# Minibinder mutations against Peptidase M15

The binder covers a largely nonpolar surface of Peptidase M15, formed by a helix, neighbouring strands and a stretch of loop near the C-terminus. All statements about binding here rest on computed structures, and neither structures nor outcomes have been measured.

Target sequence: MAVKTYSLAKDGNKKLSEHFRVKEFACRDGSDIVLIDTKLIDILEKIRVYYGLPVKITSGYRTVSYNKSVGGASASYHIKGMAADIVVTGKTPRDMCLRGINLGIKGVGIYTWGIHVDTRTVPKLWYQVKSGASYIYVPMLANIPAGLFNNTL

Starting binder: VSESDEKEYAGFSPETLREIRRAKRLKKAGRNKEALEIVQSIWKRAEKSGETKKASPSAGWALSVLFLKLL

Predicted structure:
């Protein structure tokens, strides 16, 4: 499994797998370089096949500058091309997270609107919500309202 | 406590393991609110005492997953 480099201009329509193309993982700042870990695509295909529904990649690869502008951590797996934020219409963040865990994903973050998945080897599960321009961690043991992550988009 | 729970939650105290098992029984019985309160109490106590750092990383992961299933 390896991180591969693509050009959005040259490779954007190239199929990475049955259901995913390079352009879906491009940085939202419009940069031509796209980094994509093949292990990430394998995981996303498993999720896609499980649900039988489109998996929307809301954020894939991020440049260092773009990652900083959206409040991402300096060691973010998005910068490495090893992470994706995803939504499946009609599925809750809680359900998508539990499915990813069942499929062997080790890095899972839960938002109120979707989930983060990454190809890290050491397990990490975290909860976060958007506060202004930043994401803040919601401690698992805080008074988290029931159903906060059970909303569909 | 079952052998699978001792392995899954390795490093937590016998008392914490008993509480985890109670939460899992309550969950199986459909009493998720009660189970959730137990898991939250475990995590709060274990963080304050340092028990979560002493438990294996996989045990902390397993408890976090149980918490998610109860939300």
């Amino acid at each position: 499994m390896a991180v591969k480099t693509y050009s959005l201009a040259k490779d954007g329509n190239k199929k990475l797998s049955e259901h995913f193309r390079v352009k879906e993982f491009a940085c939202r700042d419009g940069s031509d370089i796209v980094l994509i870990d093949t292990k990430l695509i394998d995981i996303l295909e498993k999720i896609r096949v499980y649900y039988g529904l489109p998996v929307k990649i809301t954020s894939g690869y991020r440049t260092v500058s773009y990652n900083k502008s959206v409040g991402g951590a300096s060691a973010s797996y998005h910068i490495k091309g090893m992470a994706a934020d995803i939504v499946v219409t009609g599925k809750t963040p809680r359900d998508m997270c539990l499915r990813g865990i069942n499929l062997g994903i080790k890095g899972v973050g839960i938002y109120t609107w979707g989930i983060h998945v990454d190809t890290r080897t050491v397990p990490k599960l975290w909860y976060q919500v958007k506060s202004g321009a930043s994401y803040i961690y919601v401690p698992m043991l805080a008074n988290i309202p029931a159903g906060l992550f059970n909303n569909t988009l | 406590v079952s052998e699978s729970d001792e392995k899954e939650y390795a490093g937590f105290s016998p008392e914490t393991l008993r509480e985890i098992r109670r939460a899992k029984r309550l969950k199986k019985a459909g009493r998720n609110k009660e189970a959730l309160e137990i898991v939250q109490s475990i995590w709060k106590r274990a963080e304050k005492s340092g028990e979560t750092k002493k438990a294996s990383p996989s045990a902390g992961w397993a408890l976090s997953v149980l918490f998610l299933k109860l939300l």

The binder ends at residue 71, so all higher numbers belong to the target. Its fourth helix supplies most of the initial contacts, with help from Trp43 on helix 3. Each design is made from, and compared with, the reference: the best design so far, initially the starting binder.

## S64N/L68F

On helix 4, Ser64 touches target Leu125, while Leu68 lies against Arg94, Cys97, Leu98 and Ile110 and makes a backbone hydrogen bond to Arg94. Against the reference, the pair is predicted to be worse. No reliable binding mode emerges. Phenylalanine may crowd the leucine's site, but the two effects cannot be separated here.

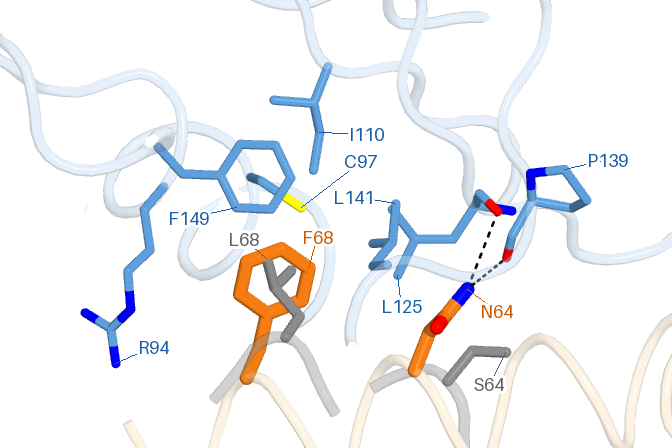
S64N/L68F near target Arg94, Cys97 and Leu125, with old side chains gray, new ones orange and target residues blue. Dashes in these pictures mark polar contacts in a single prediction; the text goes by what most predictions agree on, which may be fewer bonds.

## Q40E/S64G

Gln40 on helix 3 grazes target Leu141 and Ala142, and Ser64 meets Leu125. Predicted binding shows a loss relative to the reference, and the binder's placement becomes uncertain. Glycine removes a side chain and may loosen helix 4, while glutamate brings charge near nonpolar residues.

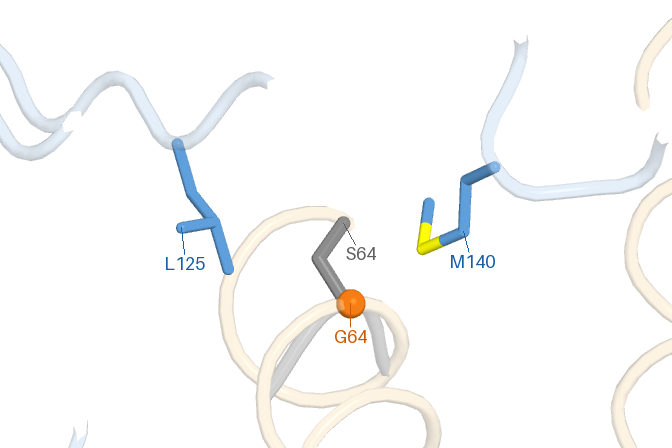
S64G laid onto the earlier pose, beside target Leu125 and Met140.

## W43I

Trp43 rests on target Met140 and Leu141. There is reason to expect that isoleucine makes binding weaker. The model finds no dependable docking, perhaps because the starting interface relies on the broad indole ring.

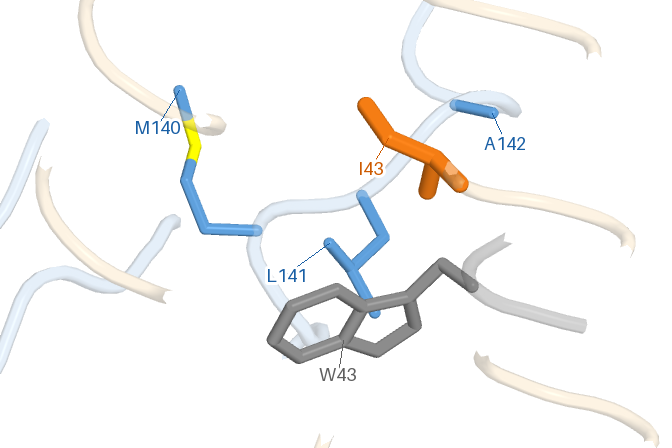
W43I beside target Met140, Leu141 and Ala142.

## E47D/L70S

Glu47 on helix 3 brushes target Leu141, and Leu70 on helix 4 has no consistent target contact. The computed comparison puts this design below the reference, without a settled pose. Such sparse contacts do not explain the result, although both new residues favor helices less.

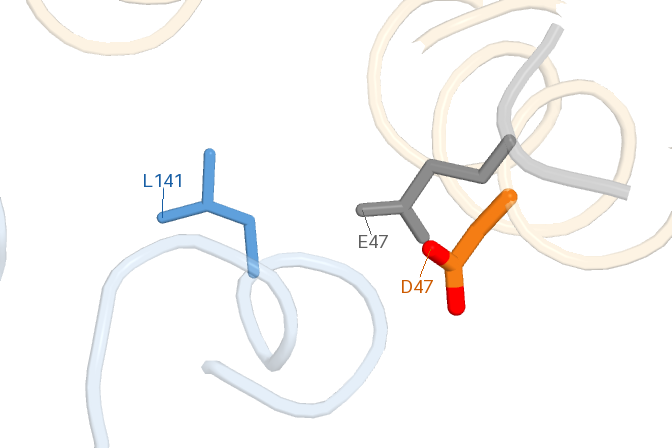
E47D near target Leu141.

## F67Y/L68A/L71F

Phe67 touches target Tyr127, Met140 and Ile144, Leu68 sits by Cys97 and Leu98, and the terminal Leu71 meets Tyr127. The modelled result is a loss of binding, with no trustworthy complex. Alanine could leave the leucine's site underfilled, though no mutation is isolated.

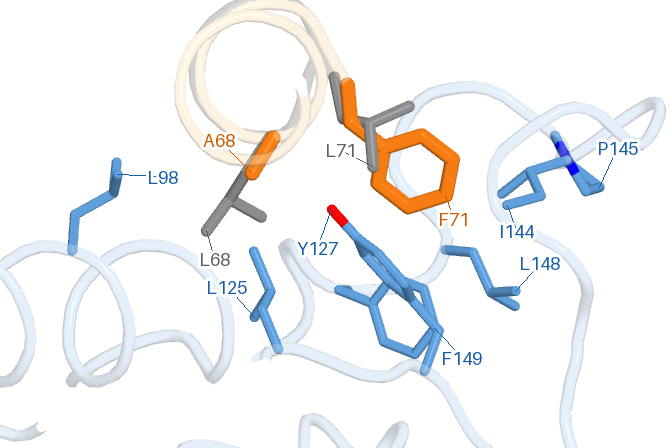
L68A and L71F laid onto the earlier pose, near target Leu98, Tyr127 and Phe149.

## G60N/S64N

Gly60 on helix 4 makes no lasting contact, and Ser64, a turn along, touches target Leu125. Binding is expected to be stronger, and this design becomes the reference.

Asn60 reaches target Met140. Asn64 lies against Leu125 and Leu141 and hydrogen-bonds to the backbone of Leu125, Pro139 and Leu141. Binder Trp43 also gains Ala142, and Phe67 gains Leu141. An amide both donates and accepts hydrogen bonds, which plausibly suits backbone groups exposed among nonpolar side chains. Credit belongs to the pair, since S64N did not help alongside L68F.

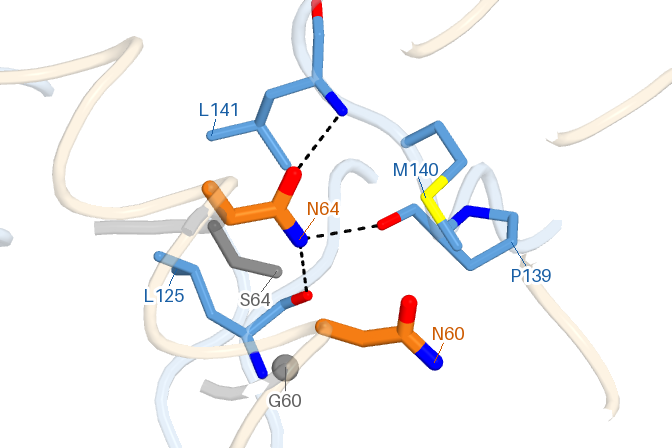
G60N/S64N beside target Leu125, Pro139, Met140 and Leu141.

## E47V/V65A

Glu47 now hydrogen-bonds to target Asn143, and Val65 on helix 4 skims Ile101 and Leu125. The prediction is far worse than for the reference, with no well-defined placement. Valine cannot make that hydrogen bond, and alanine offers less nonpolar surface, so either may contribute.

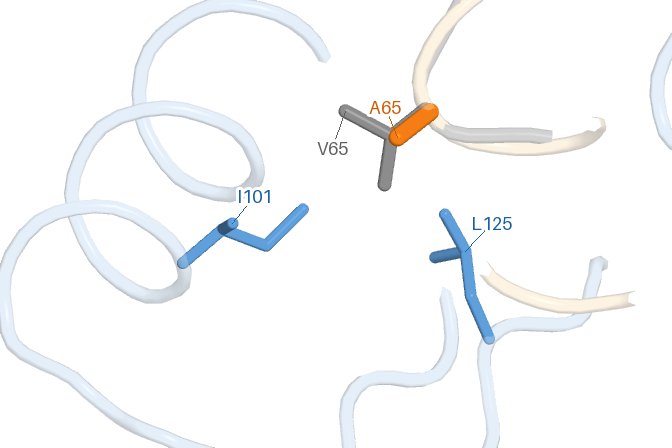
V65A laid onto the earlier pose, near target Ile101 and Leu125.

## L68Q/K69R

Leu68 contacts target Arg94, Cys97 and Leu98, while Lys69 only grazes Arg94 and Leu98. Predicted binding suffers a large loss, and docking is unresolved. K69R keeps the charge, making the polar glutamine in a nonpolar site the likelier cause.

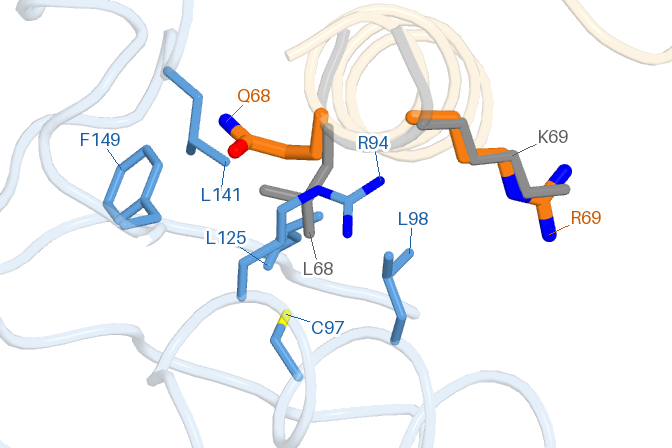
L68Q/K69R laid onto the earlier pose, near target Arg94, Cys97 and Leu98.

## N64M/F67M/L71F

Asn64 bonds to the target backbone, Phe67 covers Leu141 and Ala142, and Leu71 touches Arg94 and Phe149. These mutations are expected to weaken binding greatly. No credible pose remains. Methionine cannot reproduce the amide's bonds at 64 or the flat ring at 67, and either loss could matter.

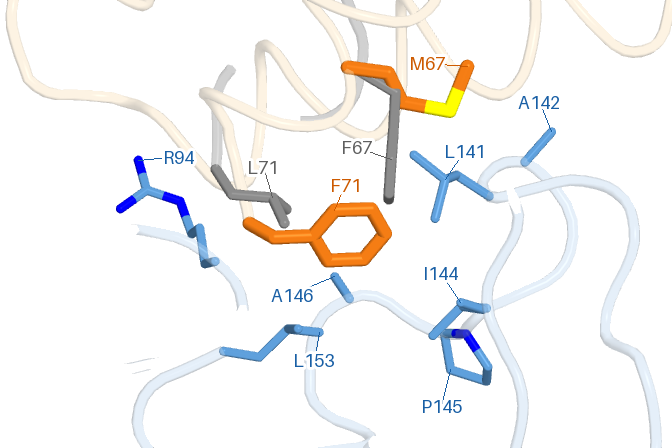
F67M and L71F near target Arg94, Leu141 and Ala142.

## W43Y

Trp43 lies over target Met140 and Ala142. Tyrosine is predicted to do better, and this design becomes the reference. Tyr43 keeps the same partners, while Asn64 loses its bond to Leu125 and Leu68 its side-chain contact with Arg94. The smaller ring may fit more easily, but the contacts do not explain the gain.

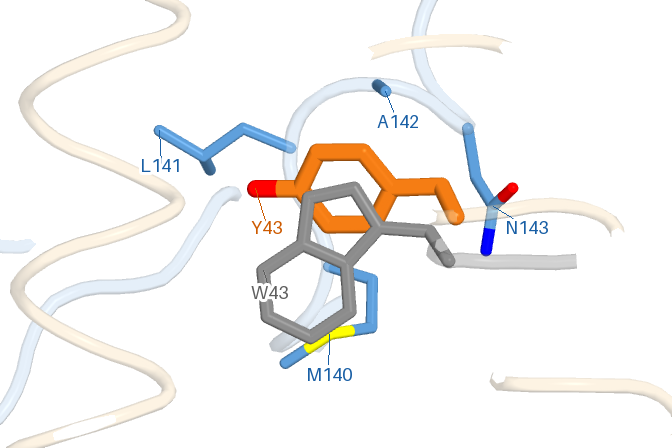
W43Y beside target Met140 and Ala142.

## W61R/L71F

Trp61 on helix 4 spans target Ile101, Lys106, Pro123, Lys124 and Leu125, and Leu71 touches Phe149. The computed outcome is a large loss relative to the reference, with the binder's position left in doubt. Arginine may be unwelcome on a partly nonpolar patch flanked by lysines.

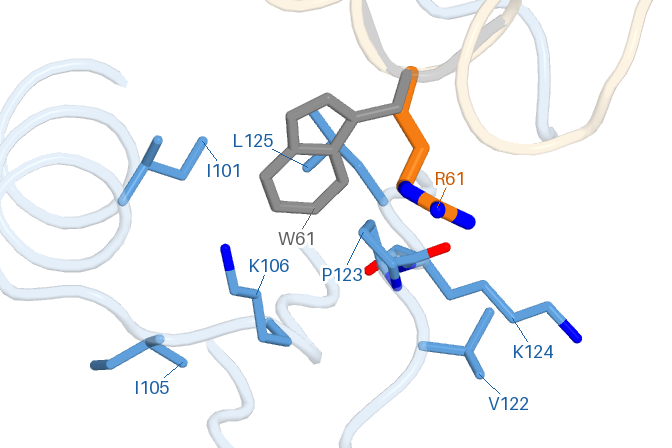
W61R laid onto the earlier pose, near target Ile101, Lys106 and Lys124.

## L71F

Leu71, which contacts target Phe149, is now mutated alone. Binding is expected to be about the same, so the reference stays. Phe71 adds contacts with Arg94 and Leu153, and Asn64 regains its bond to Leu125, but Lys69 loses a backbone bond to Arg94. These changes may offset each other. The tolerance of phenylalanine points to W61R as the trouble in the preceding design.

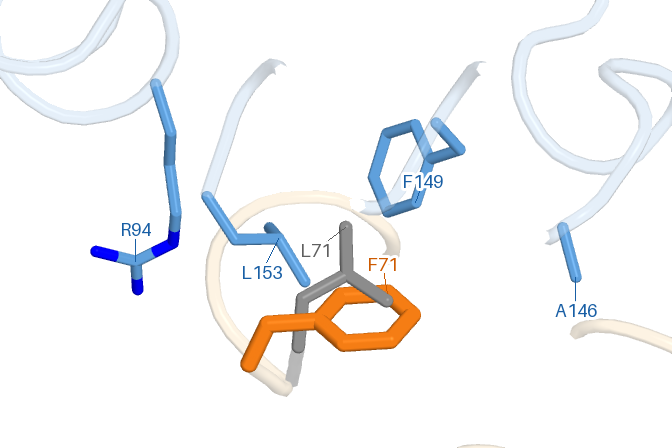
L71F near target Arg94, Phe149 and Leu153.

## E47Y/L71Q

Glu47 hydrogen-bonds to target Asn143, and Leu71 leans on Phe149. The model rates this design far below the reference. Tyr47 finds no stable partner, Gln71 only brushes Arg94 and Phe149, and binder Thr52 loses Met140. Giving up a polar link and a nonpolar contact together probably accounts for the drop.

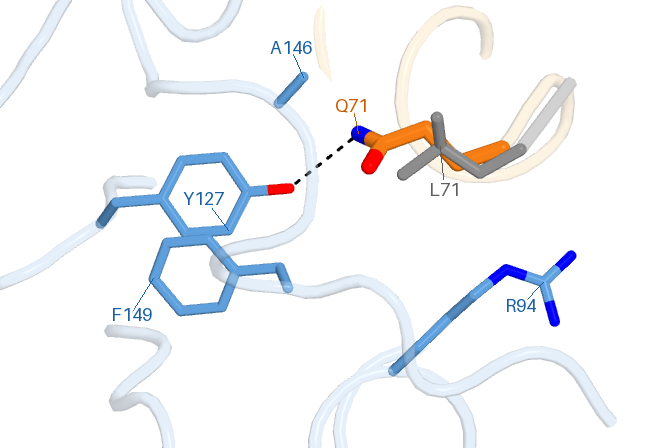
L71Q near target Arg94 and Phe149.

## Y43W/N64I

Tyr43 covers target Met140 and Ala142, while Asn64 bonds to the backbone of Pro139 and Leu141. Predicted binding falls steeply, and no convincing complex forms. Tryptophan was compatible with Asn64 earlier, so suspicion rests mainly on isoleucine, whose side chain cannot hydrogen-bond.

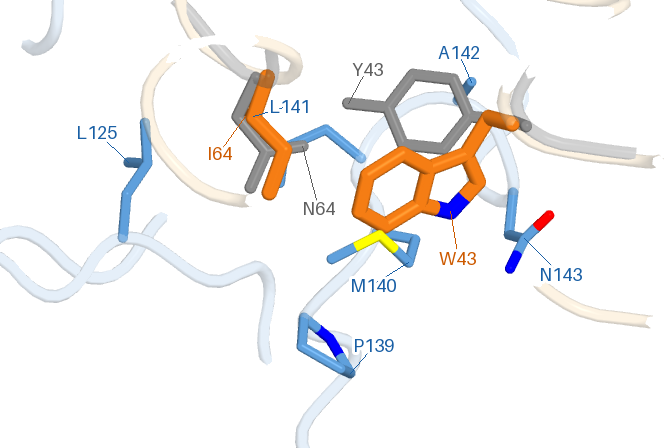
Y43W/N64I laid onto the earlier pose, near target Pro139, Met140, Leu141 and Ala142.

## Y43V/L71F

Tyr43 contacts target Met140 and Ala142, and Leu71 contacts Phe149. There is reason to expect stronger binding, and both mutations enter the reference.

Val43 keeps the tyrosine's partners. Phe71 touches Arg94, Phe149 and Leu153 and makes a backbone bond to Arg94, as Lys69 loses its own. Binder Pro57 gains Val122, Leu63 gains Met140 and Asn64 bonds again to Leu125, while Leu68 loses Phe149.

Since L71F alone was neutral, valine or the combination appears responsible, perhaps by letting helix 4 settle closer. W43I fared worse in the starting binder, so a smaller residue here may help only once the rest of the interface is secure.

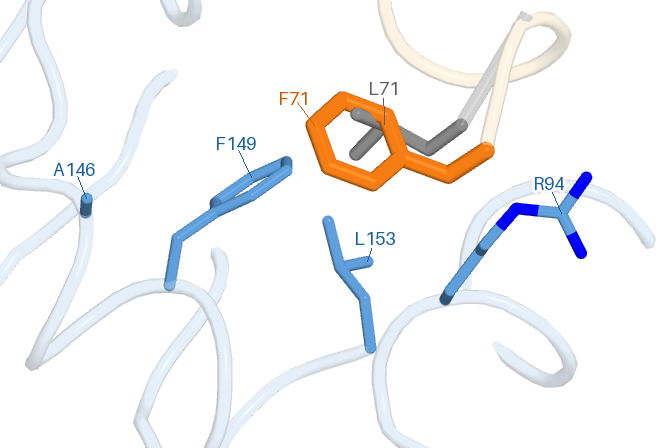
L71F beside target Arg94, Ala146, Phe149 and Leu153.

## W61V/F67Y/K69R

Trp61 stretches from target Ile101 and Lys106 to Pro123, Lys124 and Leu125. Phe67 touches Leu141, Ala142 and Phe149, and Lys69 touches Leu98. Against the reference, the design is predicted to be better, and all three mutations carry forward.

Val61 retains only Pro123, Lys124 and Leu125, and Arg69 stays on Leu98. Tyr67 keeps Leu141 and Ala142 and hydrogen-bonds to the backbone of Ile144 and Ala146. Leu68 trades side-chain contact with Arg94 for Phe149, and Phe71 gains Ala146. The tyrosine hydroxyl is a plausible contributor, but it is not isolated, and F67Y also appeared in a weaker design with L68A.

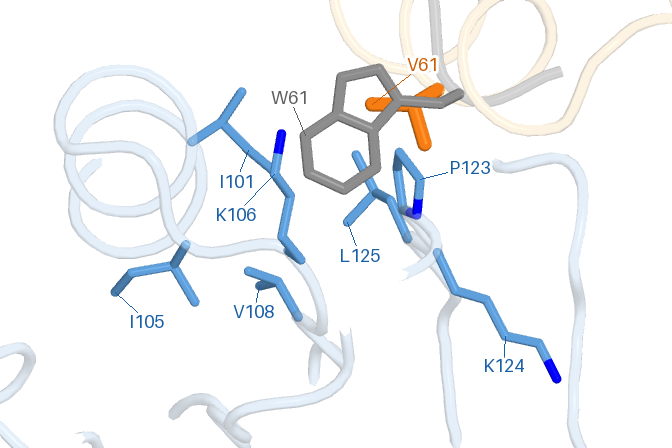
W61V near target Ile101, Pro123, Lys124 and Leu125.

## N60I/L68Q

Asn60 touches target Met140, and Leu68 nestles among Leu98, Leu141 and Phe149, with a backbone bond to Arg94. The modelled result is a large loss, without a reliable pose. As before, glutamine seems ill suited to these nonpolar neighbours, although Ile60 may share the blame.

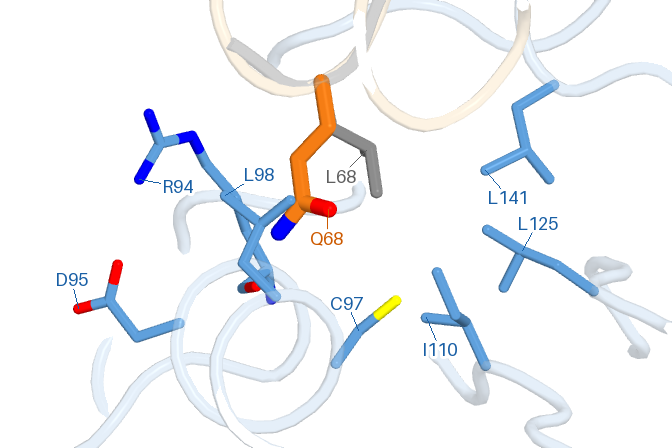
L68Q laid onto the earlier pose, near target Arg94, Leu98 and Leu141.

## E47D/L68R

Glu47 lies along target Met140 and bonds to Asn143, while Leu68 occupies its nonpolar site by Leu98. Binding is expected to be much weaker, and the docking is indeterminate. Aspartate may be too short to reach Asn143, and arginine would bury a positive charge near target Arg94.

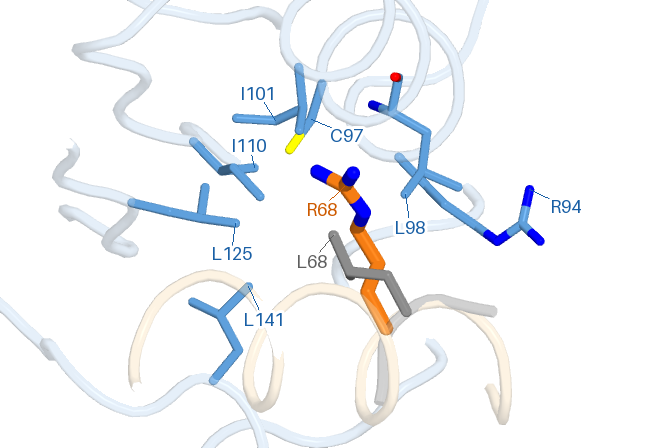
L68R laid onto the earlier pose, near target Arg94, Leu98 and Leu141.

## N60Y/N64I

Asn60 meets target Met140, and Asn64 bonds to the backbone of Leu125, Pro139 and Leu141. The prediction falls far short of the reference and yields no firm placement. Isoleucine would again leave those backbone groups without a partner, and tyrosine may crowd Met140.

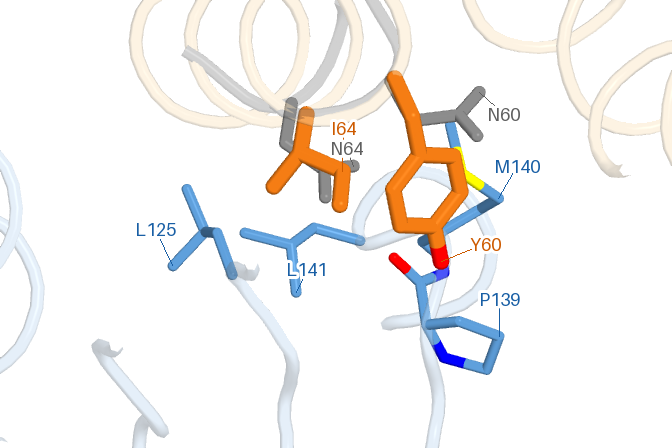
N60Y/N64I laid onto the earlier pose, near target Leu125, Pro139, Met140 and Leu141.

## The resulting design

The best design overall carries W43V/G60N/W61V/S64N/F67Y/K69R/L71F. It is predicted to bind far better than the starting binder, through a confidently modelled interface.

Final binder: VSESDEKEYAGFSPETLREIRRAKRLKKAGRNKEALEIVQSIVKRAEKSGETKKASPSANVALNVLYLRLF

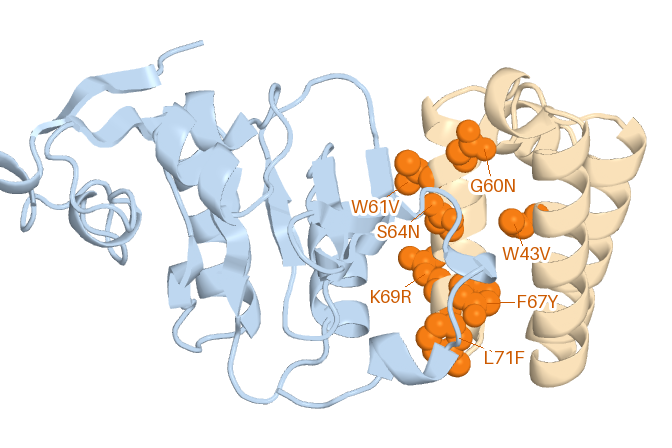
The whole final complex, with the target pale blue, the binder pale orange and side chains that differ from the start as orange spheres.

## What the target wants

The predictions favor a helix that covers nonpolar side chains while offering hydrogen bonds to the target backbone. Binder Asn64 bonds to Leu125, Pro139 and Leu141, and Tyr67 to Ile144 and Ala146. Leu68 supplies a medium-sized aliphatic group among Leu98, Leu141 and Phe149, and Glu47 reaches Asn143.

Around this core, the predictions favor Asn60 beside target Met140 and accept compact valines at 43 and 61 once the other contacts are in place. Position 69 takes lysine or arginine, and position 71 suits leucine or phenylalanine against Phe149.

The changes to avoid are nonpolar replacements for Asn64, replacement of Leu68 or Glu47, arginine at 61 and glutamine at 71. Each is tied to weaker predicted binding, but always alongside other mutations, so the individual costs remain inferences.